The target is a type II toxin-antitoxin system RelE/ParE family toxin.

Target sequence: MLSGEVERWYAGLSESELAQADQALDRLTAEGITLGMPHNRYLSEKLWELRFRCGQVNQRITYTADPDRQLVTLTTFRKQRQNERNEITRARKALRRHQTKKG

Starting nanobody sequence: EVQLLESGGGEVQPGGSLRLSCAASGFTFSDYEMSWYRQAPGKQREWVSTISEGGFFLYAESVKGRFTISRDNAKNTLYLQMSSLRAEDTAVYYCAAYHDDEITDEISHYWGQGTLVTVKP

This is the structural model for those sequences.
């Protein structure tokens, strides 16, 4: 399930970028919570970062799993060494907002 | 040839400490994100900690405050300082390396062979 941020990013992709994003999202959908390195990394125990190339960009999509094992995307960003802390913080905030809305 | 060689495992009493090392060779260590994972018998592999190429670090909640990840790029070595060890920390600990080369579009990832940590009751 795509979040508003991820959905807006997805809607803006070129045809070739879309094919790359679909491949990454299809892998995530197929493997679910069993997806692992190198395709994701943990940011915390219920917060993961999907890693893939999209056009000329090292793209990241953060996501969580709800209690019913449904995967939910939260944020997306272009990976850079200098933005890592800010983007992890933003993803954690998005997770807390998601958990508050569910609960 | 790429190698990740873990060491420092052993038996320890509850509350004790161990320091794990992972010696890396065959790649430019400073460019790689490095992680520790662990696997207890009969369980799935569990993420423990990650240190990025820029030195930013993350911990699983179960080890936060007790484990410290670090790296020495001059020695091509990743470390995990473990303290206040508990029975549930018993596992084989694995070193992992990841790099996404934006120029070549190649993802490189490697796993070590593991080192056993046993916390006796």
């Amino acid at each position: 399930m795509l979040s508003g941020e991820v959905e807006r990013w997805y809607a803006g992709l070129s045809e070739s970028e879309l094919a790359q994003a679909d491949q990454a999202l299809d892998r995530l959908t197929a493997e679910g919570i069993t997806l692992g390195m190198p395709h994701n990394r943990y940011l915390s125990e219920k917060l993961w970062e999907l890693r893939f190339r999209c056009g000329q960009v090292n793209q990241r999509i953060t996501y969580t799993a709800d209690p019913d094992r449904q995967l939910v995307t939260l944020t997306t960003f272009r990976k850079q060494r200098q933005n890592e802390r800010n983007e992890i913080t933003r993803a954690r905030k998005a997770l807390r907002r998601h958990q508050t809305k569910k609960g | 040839e790429v190698q990740l060689l873990e060491s420092g495992g052993g038996e320890v009493q509850p509350g004790g400490s161990l320091r794990l090392s992972c010696a890396a060779s065959g790649f430019t260590f400073s460019d790689y994100e490095m992680s520790w994972y662990r696997q207890a018998p009969g369980k799935q592999r569990e993420w423990v900690s990650t240190i990025s190429e820029g030195g930013f670090f993350l911990y699983a909640e179960s080890v936060k405050g007790r484990f410290t990840i670090s790296r020495d790029n001059a020695k091509n070595t990743l470390y995990l300082q473990m303290s206040s060890l508990r029975a549930e920390d018993t596992a084989v600990y694995y070193c992992a390396a990841y790099h996404d080369d934006e120029i070549t579009d190649e993802i490189s990832h490697y796993w070590g062979q593991g080192t056993l940590v046993t916390v006796k009751p």

Every structure and binding outcome described here comes from computational prediction rather than measurement.

The first variant, T50Q in the nanobody's CDR2 (numbering is sequential along each chain), is predicted to bind far worse than the starting design. Thr50 only grazes the target's Arg41, and with glutamine there the model cannot place the nanobody reliably. A longer side chain may not fit where threonine sits. The starting design remains the parent sequence, the best so far and the one on which the next mutation is made.

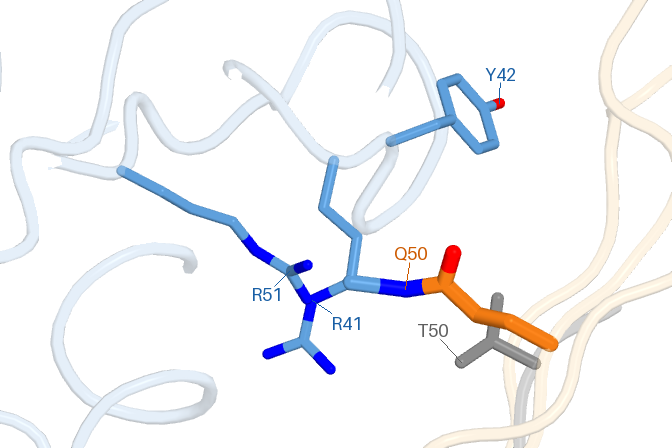
T50Q near target Arg41, Tyr42 and Arg51, with the old side chain in gray, the new one in orange and target residues in blue. Each close-up shows one of several predicted models, with close polar atoms joined by dashes; a bond that most other predictions lack is treated as absent in the text.

L58T, also in CDR2, makes the nanobody less likely to bind, by the model. Leu58 rests against the target's Leu43 and Ile88, a hydrophobic pair contributed by a strand and a helix. Threonine is shorter and partly polar, so it probably covers this patch poorly, although the variant's complex is too uncertain to show it. Leucine stays.

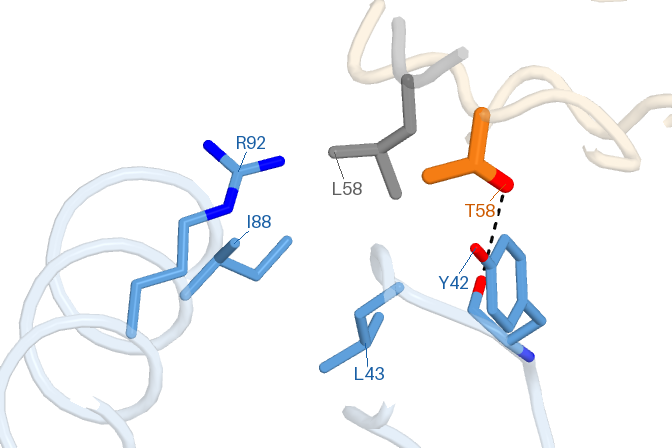
L58T, shown with target Tyr42, Leu43, Ile88 and Arg92.

In CDR3, I107V is predicted to bind worse than the parent sequence and is set aside. Ile107 lies against the ring of target Pro38, whereas the valine variant has no dependable binding position. The two side chains differ by a single carbon, which suggests that the contact needs isoleucine's full reach.

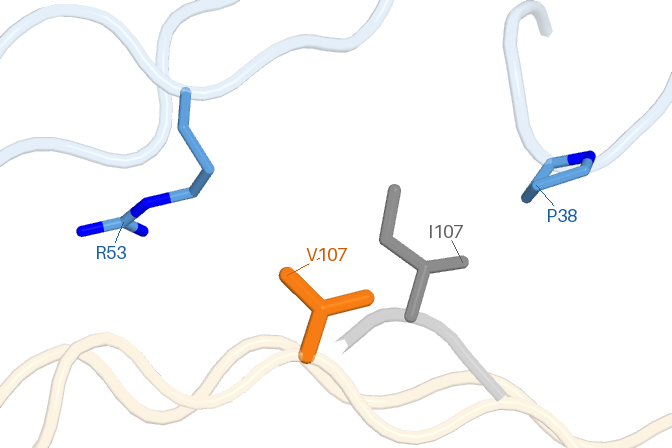
I107V beside target Pro38 and Arg53.

The CDR3 mutation E102S leaves predicted binding about the same. Glu102 sits at the fringe of target Arg53, Asn58 and Lys79, and serine keeps only a faint contact with Arg53. The nanobody's Asp100 also loses its hydrogen bond to target Asn58. Despite its basic neighbours, the glutamate seems to contribute little, but replacing it brings no gain and the parent sequence is unchanged.

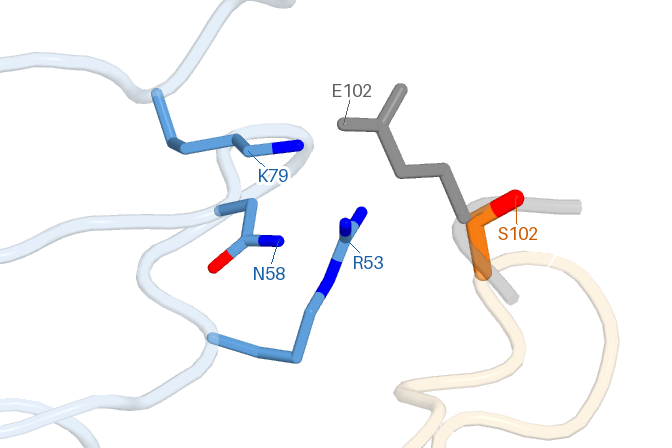
E102S with target Arg53, Asn58 and Lys79.

With D100E, in the same loop, the nanobody is far less likely to bind, by the model. Asp100 forms a hydrogen bond with target Asn58, and the glutamate variant cannot be docked with confidence. The charge is the same, and E102S lost that bond without penalty, so the likelier problem is accommodating the longer side chain. Aspartate is retained.

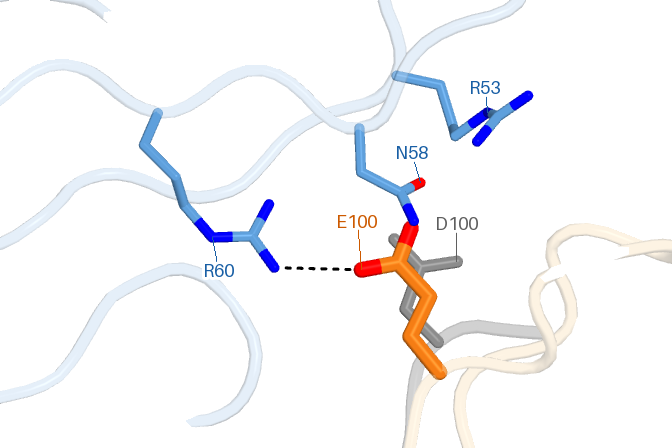
D100E among target Arg53, Asn58 and Arg60.

A97P, at the base of CDR3, is predicted to bind far worse and is dropped. Ala97 has only marginal contact with target Met37, too little to explain why the variant lacks a reliable complex. Proline restricts the backbone and removes an amide hydrogen, so it may distort the strand from which the loop emerges.

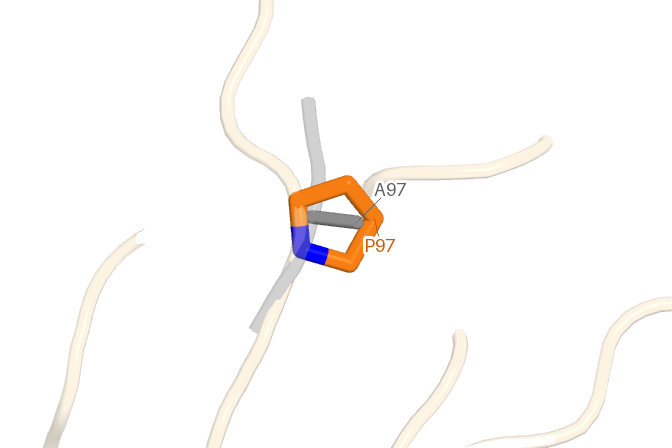
A97P laid onto the pose of the parent sequence, with no target residue close enough to be drawn.

The E102T variant is about as likely to bind as the parent sequence, by the model. Where glutamate only skirted target Arg53, Asn58 and Lys79, threonine settles against Arg53, and the nanobody's Asp100 gains a salt bridge to that arginine. Added contacts do not always improve a prediction. Position 102 appears tolerant, and Glu102 stays.

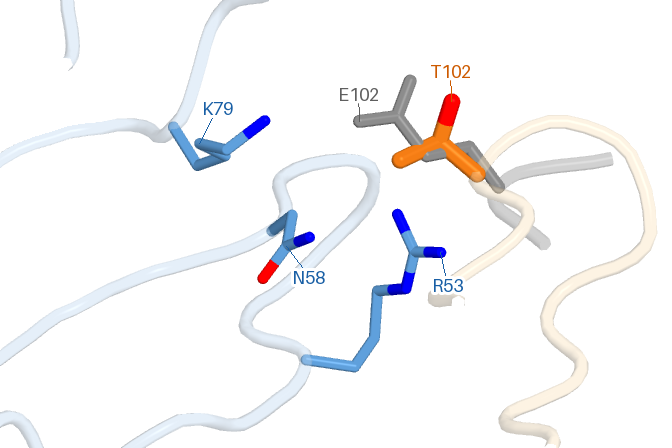
E102T alongside target Arg53, Asn58 and Lys79.

Back in CDR2, L58I is predicted to bind worse. Leucine's contacts with target Leu43 and Ile88 give way to an uncertain placement of the nanobody. Isoleucine has the same size and a similar hydrophobicity, so polarity alone cannot explain both results at this position. Threonine and isoleucine both branch next to the backbone, and the patch may prefer the shape of leucine, which is kept.

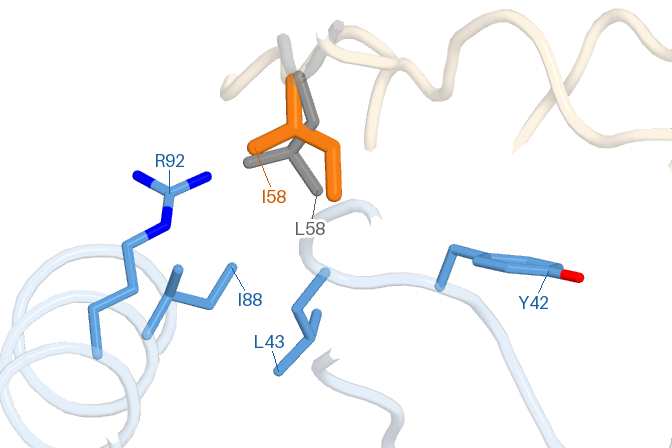
L58I, shown with target Tyr42, Leu43, Ile88 and Arg92.

F56I, nearby in CDR2, is predicted to bind far better. Phe56 leans on Arg85 and Ile88 in a target helix, while isoleucine lies against Glu84 and Arg85. Charged residues have hydrocarbon stems that can support a nonpolar neighbour, and a compact aliphatic side chain may fit these stems more easily than a broad ring does. This variant becomes the parent sequence.

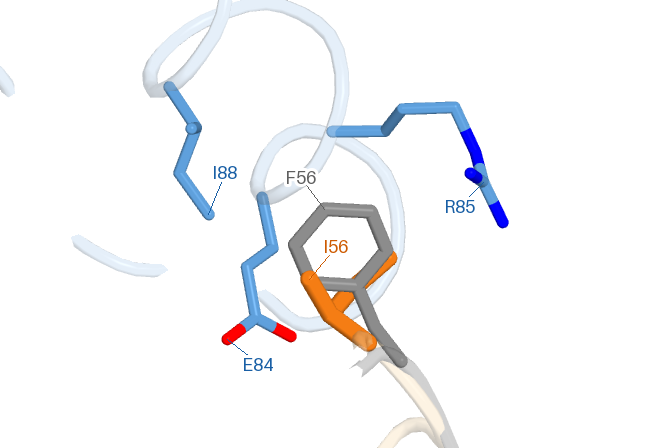
F56I next to target Glu84, Arg85 and Ile88.

On that background, the CDR3 mutation H109D makes the nanobody less likely to bind, by the model. His109 contacts both Met37 and Pro38 of the target, but aspartate reaches only Pro38. A small charged group is probably a poor cover for these nonpolar residues, and the mutation is not carried forward.

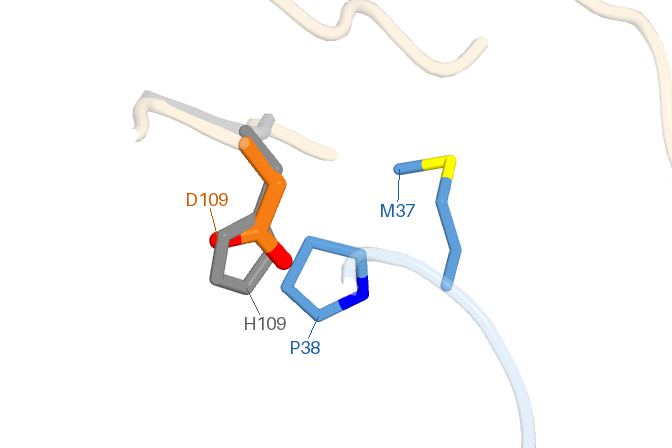
H109D with target Met37 and Pro38.

The Y98W variant, also altered in CDR3, is predicted to bind far worse. Tryptophan preserves tyrosine's packing against target Pro38 and Arg51 and adds a hydrogen bond to the Pro38 backbone, while the nanobody's Asp100 loses its bond to target Asn58. These contacts do not account for so large a drop, though the bulkier ring may strain the surrounding loop. Tyr98 remains.

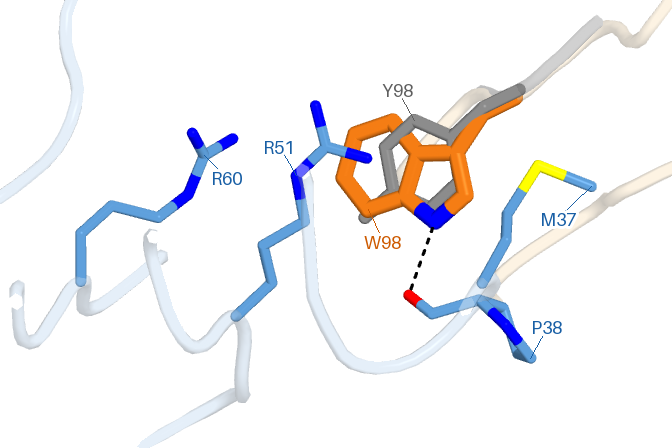
Y98W among target Met37, Pro38, Arg51 and Arg60.

H109Y yields a variant that is more likely to bind, by the model. Tyrosine touches the same target residues as histidine, Met37 and Pro38. Elsewhere, the nanobody's Asp100 comes to rest against target Asn58, and its Leu58 slips away from target Ile88. A larger, less polar ring plausibly covers the methionine and proline better, which also fits the result with aspartate. H109Y joins F56I in the parent sequence.

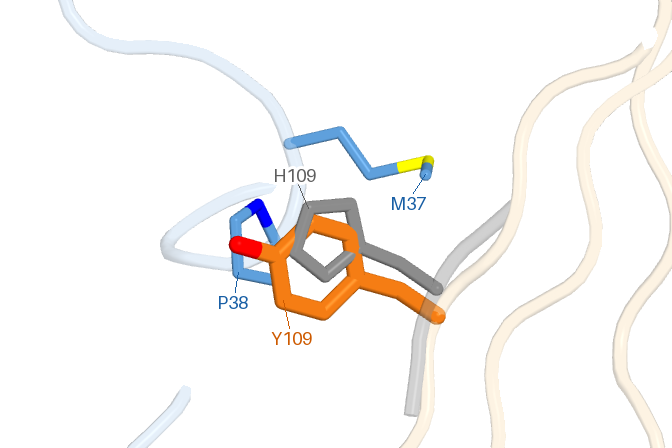
H109Y beside target Met37 and Pro38.

D105R reverses a charge in CDR3 and is predicted to bind about equally well. Asp105 forms a salt bridge with target Arg53, whereas the new arginine lies against Arg53, bringing two positive charges together. The neutral outcome suggests that the salt bridge is worth little, or that the new packing offsets its loss. The mutation is not adopted.

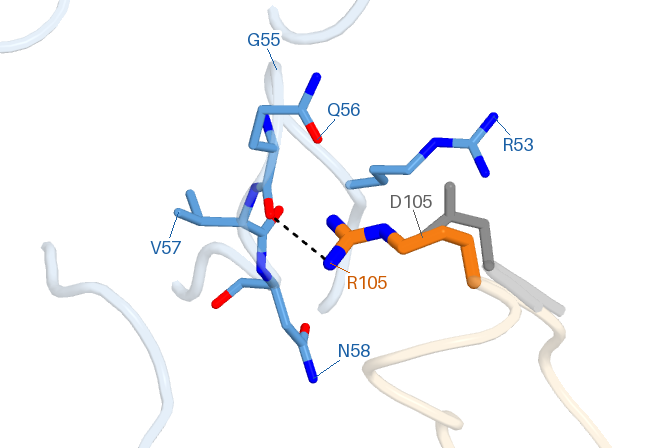
D105R with target Arg53, Gly55, Gln56, Val57 and Asn58.

By the model, S52F in CDR2 leaves the nanobody far less likely to bind. In the parent sequence, Ser52 donates a hydrogen bond to target Glu84. Phenylalanine removes the hydroxyl and adds considerable bulk, and no trustworthy complex emerges. Either change could be responsible, and serine is kept.

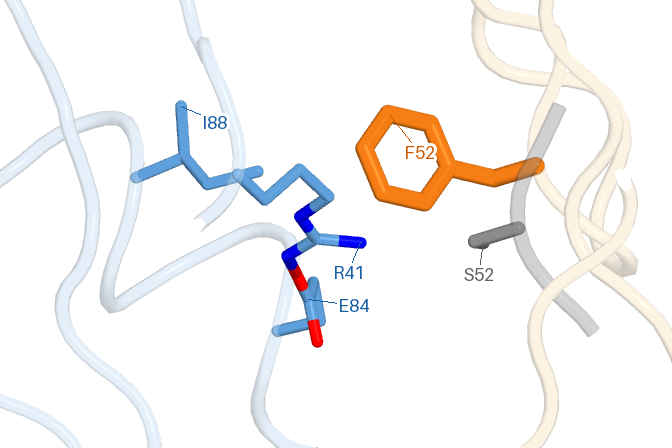
S52F near target Arg41, Glu84 and Ile88.

S52Y is predicted to bind far worse as well, and is also discarded. Tyrosine has a hydroxyl, but carries it much farther from the backbone than the serine that bonds to target Glu84, and the nanobody's placement is again unresolved. Together, the two variants suggest that this site has no room for an aromatic ring.

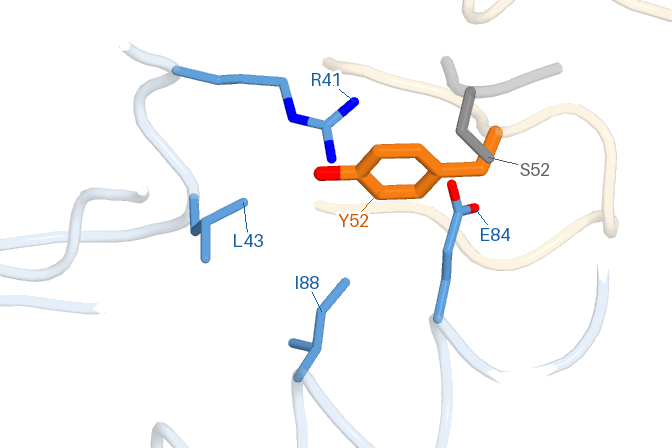
S52Y near target Arg41, Leu43, Glu84 and Ile88.

With D105G in CDR3, the nanobody is predicted to bind better. Glycine gives up the salt bridge to target Arg53 and only brushes Arg53 and Asn58. Other residues in the loop gain contacts: Asp100 forms a salt bridge with target Arg60, and Asp101 a backbone hydrogen bond with target Asn58. A possible cost is that the nanobody's Glu33 now lies close to the like charge of target Glu84. Since arginine also removed the aspartate without helping, the benefit may come from glycine's small size and flexibility, which could let the loop settle. D105G enters the parent sequence.

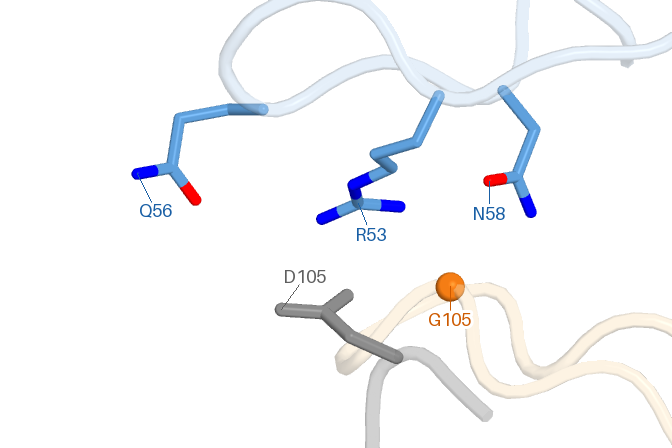
D105G with target Arg53, Gln56 and Asn58.

The Y109G variant is less likely to bind, by the model. Without the tyrosine ring, this CDR3 position hardly reaches target Met37 and Pro38. The loss supports the idea that these residues need covering by a sizeable side chain, and Tyr109 is retained.

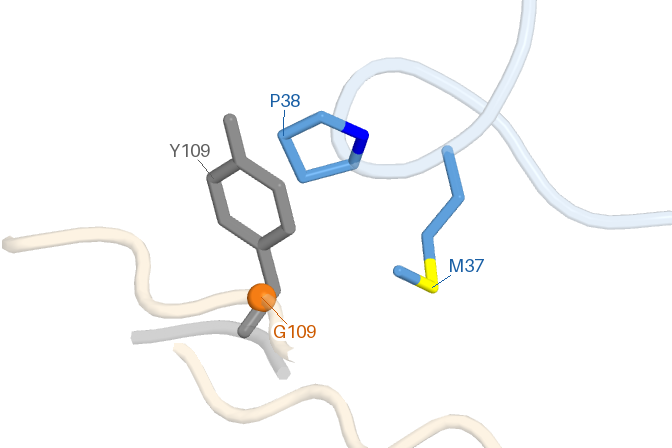
Y109G beside target Met37 and Pro38.

The best design of the series carries F56I, D105G and H109Y. It is predicted to bind far better than the starting nanobody, and its interface is modelled with confidence.

Final sequence: EVQLLESGGGEVQPGGSLRLSCAASGFTFSDYEMSWYRQAPGKQREWVSTISEGGIFLYAESVKGRFTISRDNAKNTLYLQMSSLRAEDTAVYYCAAYHDDEITGEISYYWGQGTLVTVKP

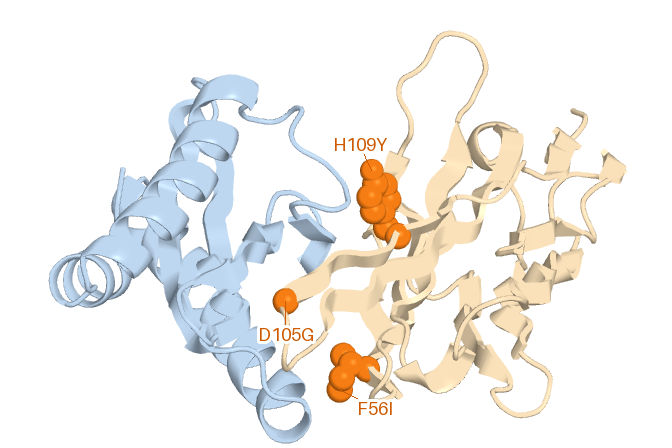
The whole final complex, with the target in pale blue, the nanobody in pale orange and the side chains that differ from the start as orange spheres.

Against this target, the predictions favor a binder that covers the Met37 and Pro38 loop with nonpolar and aromatic side chains. The nanobody does so with Ala96, Tyr98, Ile107, Tyr109 and Trp111. Size matters in both directions: position 109 does best with tyrosine among the residues tried, and 107 prefers isoleucine to valine, yet 98 prefers tyrosine to the larger tryptophan. In CDR2, the favored arrangement is Ile56 against target Glu84 and Arg85, Leu58 against target Leu43 and Ile88, and the small Ser52 bonding to target Glu84. Framework Trp47 adds contact with target Tyr42 and Ser44.

The target's basic residues are met by acidic partners on the nanobody: Glu33 pairs with Arg41 and Arg51, Glu53 with Lys79, and Asp100 with Arg60, although the two glutamates are untested by mutation. An acid is not needed at every nearby position, since 102 accepts serine or threonine and 105 does best as glycine. In that stretch of CDR3, residues 101 to 103 engage target Asn58 and Arg53 through backbone hydrogen bonds. The predictions argue against lengthening the nanobody's side chains at 50 and 100, placing aromatic rings at 52, branching next to the backbone at 58, introducing proline at 97, and putting aspartate or glycine at 109.